Side chains at the interface of a nanobody and acetate CoA-transferase

The surface this nanobody covers on bacterial acetate CoA-transferase subunit alpha has four parts: a loop, a helix carrying methionine and isoleucine, a beta strand, and a short stretch where a pair of valines sits near charged residues. We compare a series of variants against it, making each round's mutations on the working design, the best one so far. All structures and binding effects come from model predictions, so experiments could tell a different story.

Target sequence: MKTKLMTLQDATGFFRDGMTIMVGGFMGIGTPSRLVEALLESGVRDLTLIANDTAFVDTGIGPLIVNGRVRKVIASHIGTNPETGRRMISGEMDVVLVPQGTLIEQIRCGGAGLGGFLTPTGVGTVVEEGKQTLTLDGKTWLLERPLRADLALIRAHRCGGTLHTWQPDLSP

Starting nanobody: QLQLVESGGGLVQAGGSMRLSCAASGSDEGYLMGWHRQAPGKQRELVAAILQGLVFYDDSVKGRFTISRDNTKNTVYLQMNSLKVEDTAVYYCARWRNSKSGLKYWGQGTQVTVSS

Predicted complex (target, then binder):
């Protein structure tokens, strides 16, 4: 897998309505705030976001949700952003909750070009919905499929300046 | 394999209180859980929901009903105070992961009857 490095201005050229975007960070920490601000200022709508969490109303990807730019979120934790919860309950936004370890592995599988992975997590729960199971050595495993995105927004630490690394997960 | 078991329903006089319990099999991390009710001749409607510490209530029950979760018992409670005759319904516990497009799992329901 190759990492594509581009300027903020170059990245804004890829913004369009309906994109699926992976956004790095935890509760806003490590989220590339300048890139999130650029998304907000661009006026793009109907985004699908893949992130660990929806942060707070004023941090991380939270402002994108508060300003109504997001159609769907795939995340593990939304309990720190009441606007995410409100929109989930009202039906304004589609929220898909994924166990945190599973979400991380779905992203890693997508980035690595793998077809999926087997996990015991979610067997016998609502997580199993619509998924295959396999029995290996007397144990039931759930087949999880990779997650892919049009664009990945991650923050890289730098010396002497701010570097934003864009790693689109472009699958054919 | 996935089961939701409600308990605590029954007959109560108006102004009274009742607590419903819903025990869920398996882990409830990351799942939305809540209570819906269905009065005779009406559609099932959301009453209260709990999601990772956030709570939501229908306006008709705010201030009277309280939803809570005991993570150690994998159980969700609905405390119903100041009950009114119009609260009479079958109350269903539900669990789901996706907001609008996912499969909801329902309990069998428990009757709550509020008499005047």
């Amino acid at each position: 897998m190759k990492t594509k490095l581009m300027t903020l201005q170059d990245a804004t050229g890829f913004f369009r309505d309906g994109m699926t975007i992976m956004v790095g960070g935890f509760m806003g920490i490590g989220t590339p705030s300048r890139l999130v601000e650029a998304l907000l200022e661009s006026g793009v709508r109907d985004l699908t976001l893949i992130a660990n969490d929806t942060a707070f109303v004023d941090t991380g990807i939270g402002p994108l949700i508060v300003n109504g730019r997001v159609r769907k979120v795939i995340a593990s934790h939304i309990g720190t952003n009441p606007e995410t919860g409100r929109r989930m309950i009202s039906g304004e936004m589609d929220v898909v909750l994924v166990p945190q370890g599973t979400l991380i592995e779905q992203i890693r599988c997508g980035g690595a070009g793998l077809g999926g992975f087997l996990t015991p997590t979610g067997v016998g729960t609502v997580v199993e919905e619509g998924k295959q199971t396999l029995t290996l050595d007397g144990k039931t495993w759930l087949l999880e499929r990779p997650l892919r995105a049009d664009l990945a927004l991650i923050r890289a630490h730098r010396c002497g300046g701010t570097l934003h690394t864009w790693q689109p997960d472009l699958s054919p | 394999q996935l089961q939701l078991v409600e308990s605590g329903g029954g007959l109560v006089q108006a102004g009274g209180s009742m607590r419903l319990s819903c025990a869920a099999s398996g882990s409830d991390e990351g799942y939305l859980m809540g209570w819906h009710r269905q009065a005779p001749g009406k559609q099932r409607e959301l009453v209260a929901a709990i999601l990772q510490g956030l709570v939501f209530y229908d306006d008709s029950v705010k201030g009277r009903f309280t939803i809570s979760r005991d993570n150690t018992k994998n159980t969700v409670y609905l405390q119903m105070n100041s009950l009114k005759v119009e609260d009479t319904a079958v109350y269903y516990c539900a669990r789901w992961r996706n907001s609008k497009s996912g499969l909801k799992y329902w309990g069998q329901g428990t009757q709550v009857t509020v008499s005047s």

Residues are numbered sequentially along each chain, with no antibody numbering scheme. The nanobody's binding loops are CDR1, CDR2 and CDR3.

Round 1 tries W96Y in CDR3, where the tryptophan has no lasting contact with the target. Predicted affinity increases, and this becomes the working design. The tyrosine rests against target Ile89, while binder Tyr31 and Asn98 reach target Leu97, although binder Ser99 loses some contacts. The smaller ring may let the loop settle better between helix and strand.

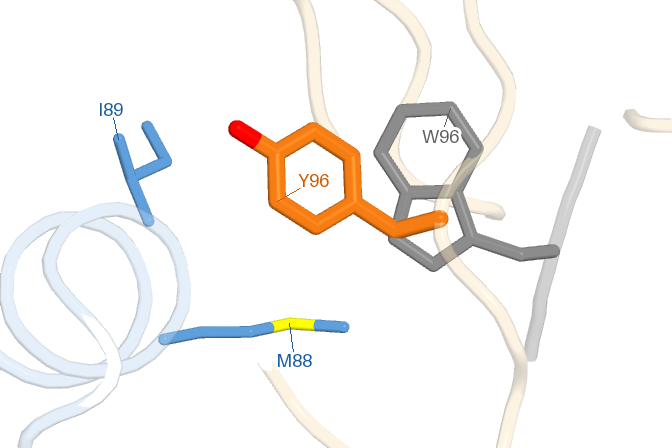
W96Y beside target Met88 and Ile89, with the old side chain gray, the new one orange and target residues blue. Here and below, any dashes link polar atoms that lie close in one sampled model; only those that persist from model to model count as bonds in the text.

Round 2 makes A49F/L54Y in CDR2. The alanine touches target Ile89, and the leucine lies against Gly79 and Pro82. The pair decreases predicted affinity and is dropped. Binder Phe49 spreads over target Gly85, Arg86 and Ile89, but binder Phe56 loses Gly85 and Ile89, and the new tyrosine misses Pro82. The added phenylalanine may be competing for helix surface that was already covered.

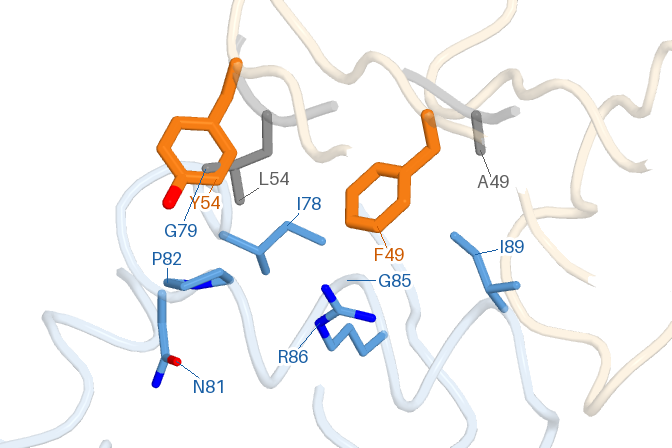
A49F/L54Y with target Gly79, Pro82, Gly85, Arg86 and Ile89.

In round 3, Q52M/K100N replaces a CDR2 glutamine that hydrogen-bonds to the target backbone at Ile78 and Gly79, and a CDR3 lysine that grazes target Asp94. Predicted affinity decreases sharply, so the working design stays. The variant cannot be placed reliably on the target. Methionine's inability to replace the glutamine's hydrogen bonds is a plausible cause, though either mutation could contribute.

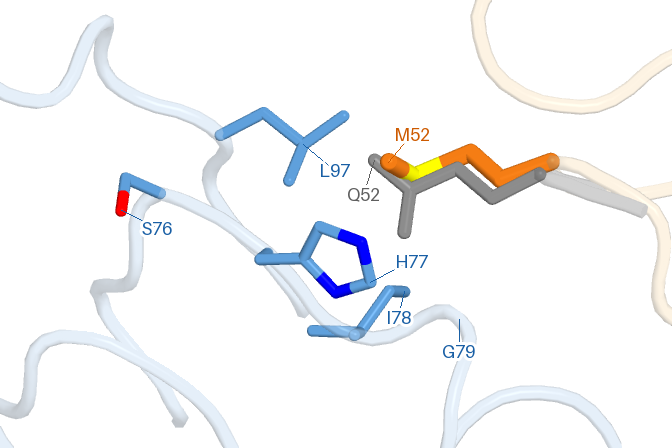
Q52M beside target Ser76 through Gly79 and Leu97.

Round 4, Q52H/R97Y, changes the same glutamine along with a CDR3 arginine in faint contact with target Met88 and Glu129. There is a large decrease in predicted affinity, and neither mutation is kept. No dependable bound structure emerges. Histidine can form hydrogen bonds, but perhaps not with glutamine's reach and geometry, and the tyrosine's effect cannot be separated out.

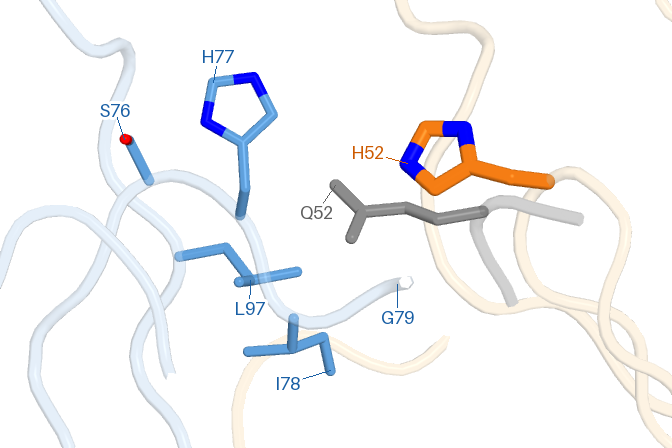
Q52H with target Ser76, His77, Ile78 and Gly79.

Round 5 tests N98M/S101H in CDR3. The asparagine lies along target Val96 and Leu97 and hydrogen-bonds to Leu97 and Glu129. The serine touches target Gly91 and bonds to Met93 and Asp94. Predicted affinity decreases steeply, and the pair is set aside. The nanobody's position becomes uncertain, possibly because bulkier side chains disrupt a close fit along the strand.

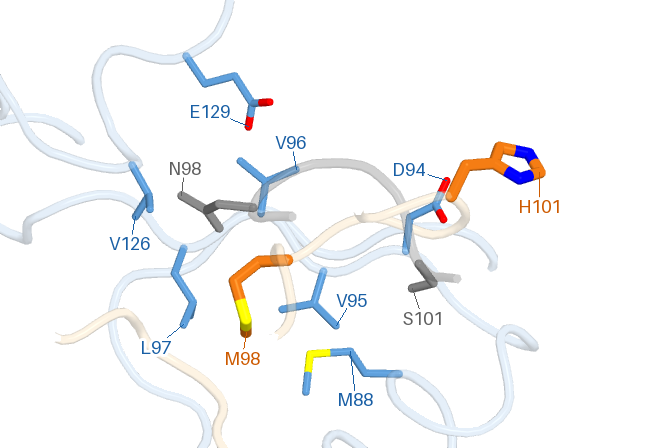
N98M/S101H near target Met88, Asp94 through Leu97, and Glu129.

Round 6 uses L32V to shorten a CDR1 leucine that sits against target Met88 and Ile89. Predicted affinity is essentially unchanged, and the working design keeps leucine. Valine reaches only Met88, but binder Leu46 picks up Ile89, which may compensate.

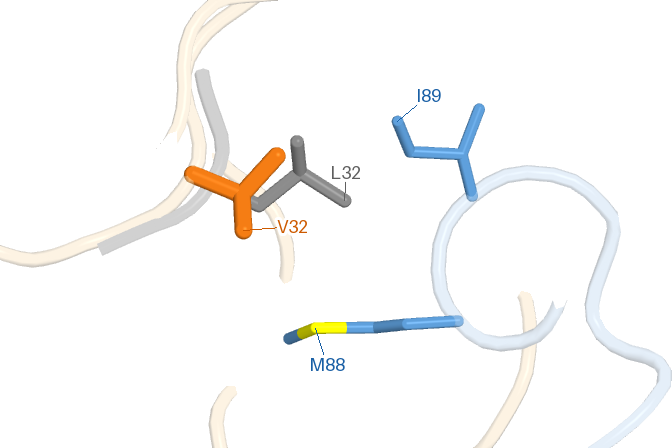
L32V beside target Met88 and Ile89.

Round 7 combines Y31F/L51V. The CDR1 tyrosine contacts target Leu97 and Val126, and the CDR2 leucine contacts target Ile78. Together the mutations increase predicted affinity, and both are carried forward. The new side chains keep the same partners, so the contacts do not explain the gain. Shedding a hydroxyl beside a nonpolar patch might help, as might the more compact valine.

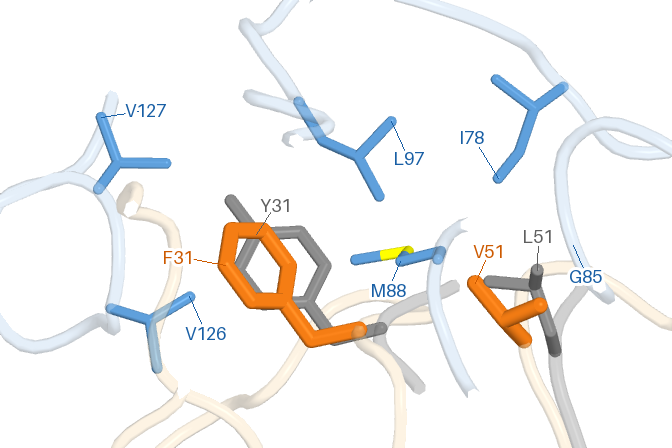
Y31F/L51V with target Ile78, Leu97, Val126 and Val127.

Round 8 introduces D28N/R95T. The CDR1 aspartate has no stable partner on the target, while the CDR3 arginine leans on target Val126 and forms a salt bridge with Glu129. Predicted affinity increases, and the pair joins the working design. Both new residues only brush Val126, and the salt bridge is gone. However, binder Phe31 gains target Pro99, binder Tyr96 gains target Met88, and binder Arg97 pairs its backbone with that of target Leu97 as binder Asn98 loses its bond there. Better seating of these neighbors may outweigh the losses, though neither mutation can take the credit alone.

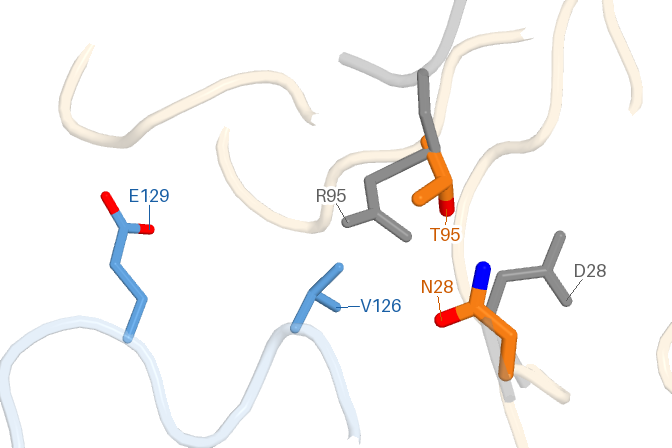
D28N/R95T near target Val126 and Glu129.

Round 9 tries L32N/S99D. The leucine covers target Met88 and Ile89, and the CDR3 serine touches Met88 and hydrogen-bonds to the target backbone at Met93 and Val95. Predicted affinity decreases greatly, and the variant is discarded. The nanobody shifts, leaving both new residues with only glancing contacts. Asparagine is probably a poor match for the greasy helix face, and aspartate cannot donate a side-chain hydrogen bond as serine does.

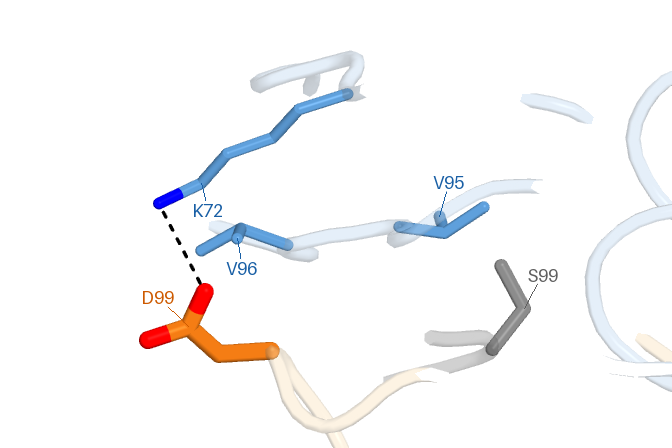
S99D near target Lys72, Val95 and Val96, with the old binder overlaid on the new pose.

Round 10 makes Q52I alone. In the current working design, the glutamine rests on target His77 and hydrogen-bonds to the backbone of Ser76, Ile78 and Gly79. The result is a large decrease in predicted affinity, so glutamine stays. There is no trustworthy bound structure to inspect, but here the loss belongs to a single position. Branched, nonpolar isoleucine has no way to make those side-chain bonds, which likely anchor CDR2.

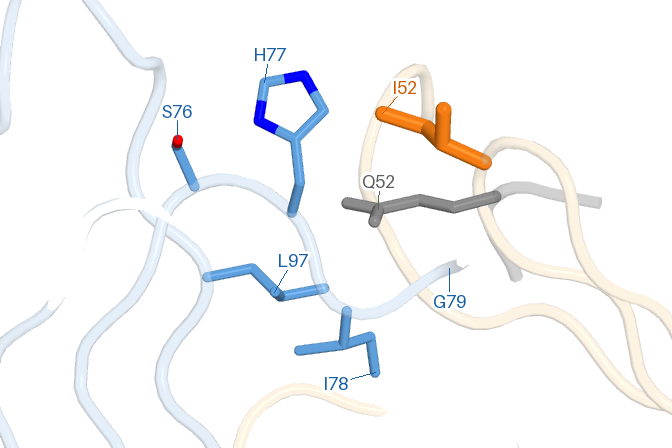
Q52I beside the target loop from Ser76 to Gly79.

In round 11, N28L/Y96V replaces an asparagine that skims target Val126 and a tyrosine that lies against target Met88. Predicted affinity decreases sharply, and both mutations are left behind. Leucine finds no consistent contact, while valine loses Met88 and only grazes Val126. Removing the ring may leave a gap by the helix, though an exposed leucine could also carry a cost.

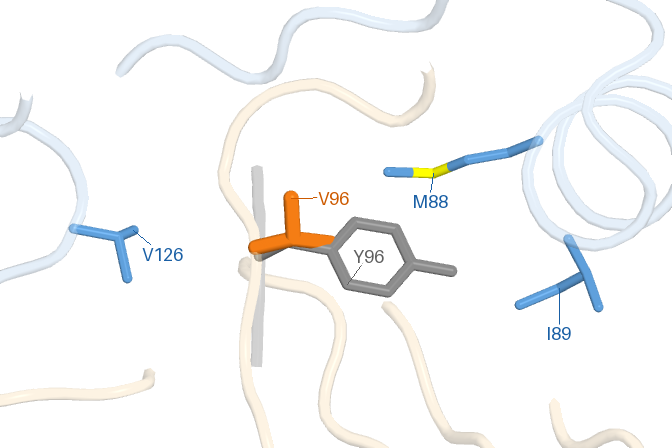
Y96V with target Met88, Ile89 and Val126.

Round 12 tests F31N/S101G. The phenylalanine spans target Leu97, Pro99, Val126 and Val127, whereas the serine now has only marginal contact with target Asp94 and Val96. This pair decreases predicted affinity and is not kept. Asparagine retains just Val126, and glycine has no steady partner. Lost hydrophobic coverage is the likeliest explanation, perhaps compounded by a more flexible CDR3.

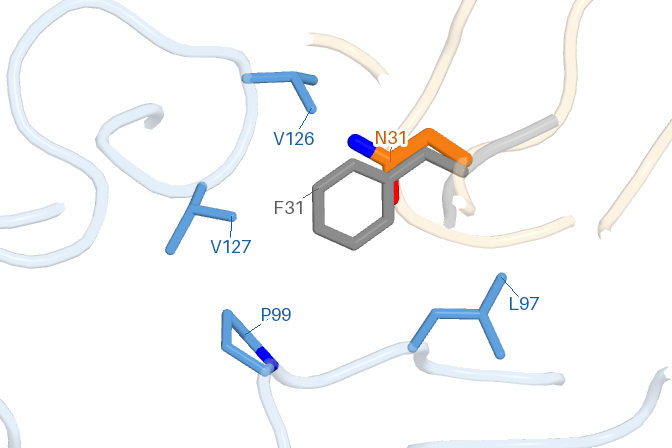
F31N beside target Leu97, Pro99, Val126 and Val127.

Round 13 makes L54G/K100R. The leucine covers target Gly79 and Pro82. The lysine now runs along target Gly91, Glu92 and Asp94, with its backbone hydrogen-bonded to Asp94. Predicted affinity decreases by a wide margin, leaving the working design as it is. The nanobody moves on the target, with glycine scarcely reaching Gly79 and arginine scarcely reaching Asp94. Glycine removes a packing surface, and arginine may fit differently despite keeping the charge.

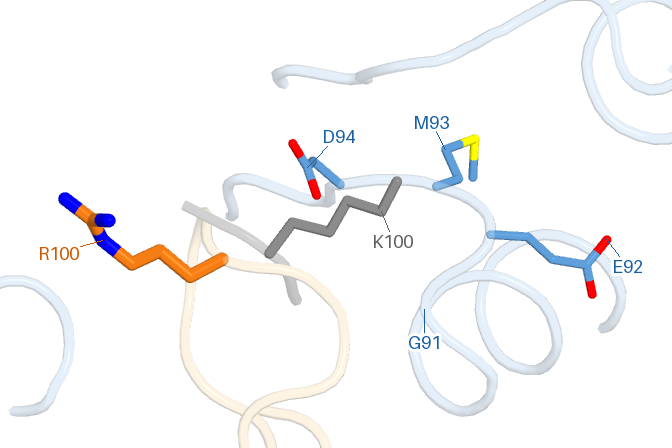
K100R with target Gly91 through Asp94.

Round 14, Y96W/Y105M, changes two CDR3 tyrosines, the first against target Met88 and the second against target Val126 and Glu129. Predicted affinity decreases, so both tyrosines remain. Tryptophan loses Met88, and methionine holds only Val126. Binder Arg97 gains a salt bridge with target Glu129, apparently too little to offset the lost packing. This agrees with round 1's preference for tyrosine at binder position 96, although Y105M may contribute.

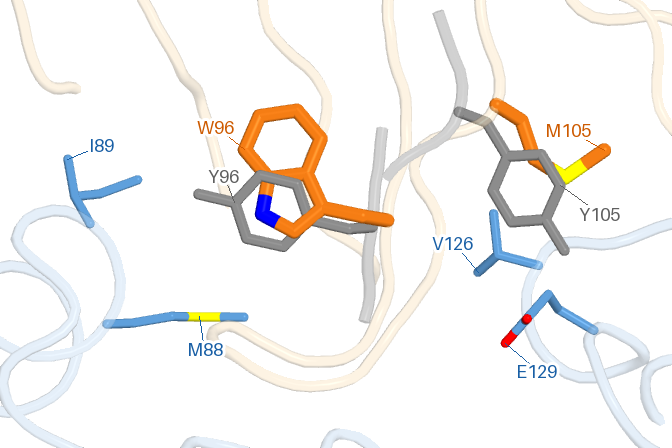
Y96W/Y105M near target Met88, Ile89, Val126 and Glu129.

Round 15 tries Q52S/L54F, altering the glutamine bonded to the target's Ser76 to Gly79 loop and the leucine over target Gly79 and Pro82. A steep decrease in predicted affinity follows, and the pair is dropped. No clear binding arrangement is predicted. Serine is polar but probably too short to stand in for glutamine, and the phenylalanine ring may crowd the loop.

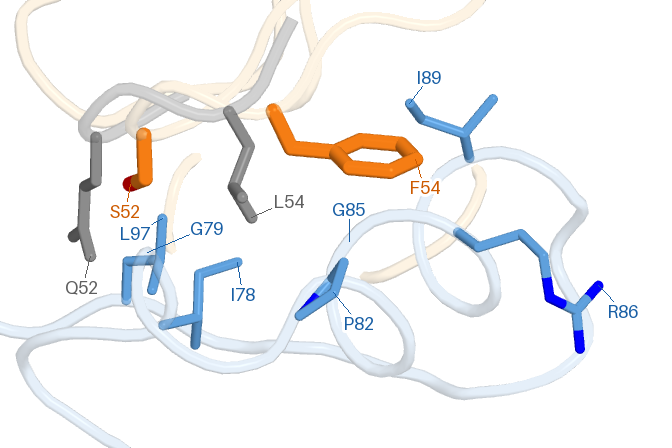
Q52S/L54F with target Ile78, Gly79, Pro82 and nearby helix residues.

The best variant overall is the working design from round 8. It carries D28N/Y31F/L51V/R95T/W96Y, and its predicted affinity is far higher than the starting nanobody's, with a confidently modelled interface.

Final nanobody: QLQLVESGGGLVQAGGSMRLSCAASGSNEGFLMGWHRQAPGKQRELVAAIVQGLVFYDDSVKGRFTISRDNTKNTVYLQMNSLKVEDTAVYYCATYRNSKSGLKYWGQGTQVTVSS

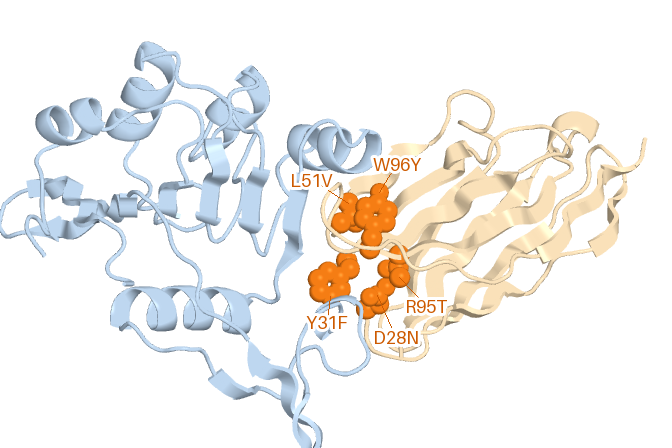
The final complex, with the target pale blue, the binder pale orange and side chains that differ from the start shown as orange spheres.

Against this target, the predictions favor a binder that hydrogen-bonds to exposed backbone. The clearest case is binder Gln52 at the target's Ser76 to Gly79 loop, since every variant lacking it fares far worse. Along the target strand and the loop leading into it, binder Arg97, Asn98, Ser99 and Lys100 supply further bonds and close contacts, though the evidence for each comes from paired mutations.

Around those polar anchors, the predictions favor nonpolar surfaces of suitable size. Binder Phe31 covers target Leu97, Pro99, Val126 and Val127, with binder Tyr105 also on Val126. Binder Leu32, Ala49, Phe56 and Tyr96 share the helix, with valine tolerated at 32 and tyrosine preferred to tryptophan at 96. Binder Val51 and Leu54 provide aliphatic contacts at target Ile78, Gly79 and Pro82.

The changes to avoid, as far as paired mutations can show, are polar replacements at binder positions 31 and 32, extra rings at 49 and 54, much smaller side chains at 54 and 96, and added bulk or negative charge along the strand. A salt bridge to target Glu129 appears dispensable, and the predictions favor keeping the backbone bonds and hydrophobic fit ahead of it.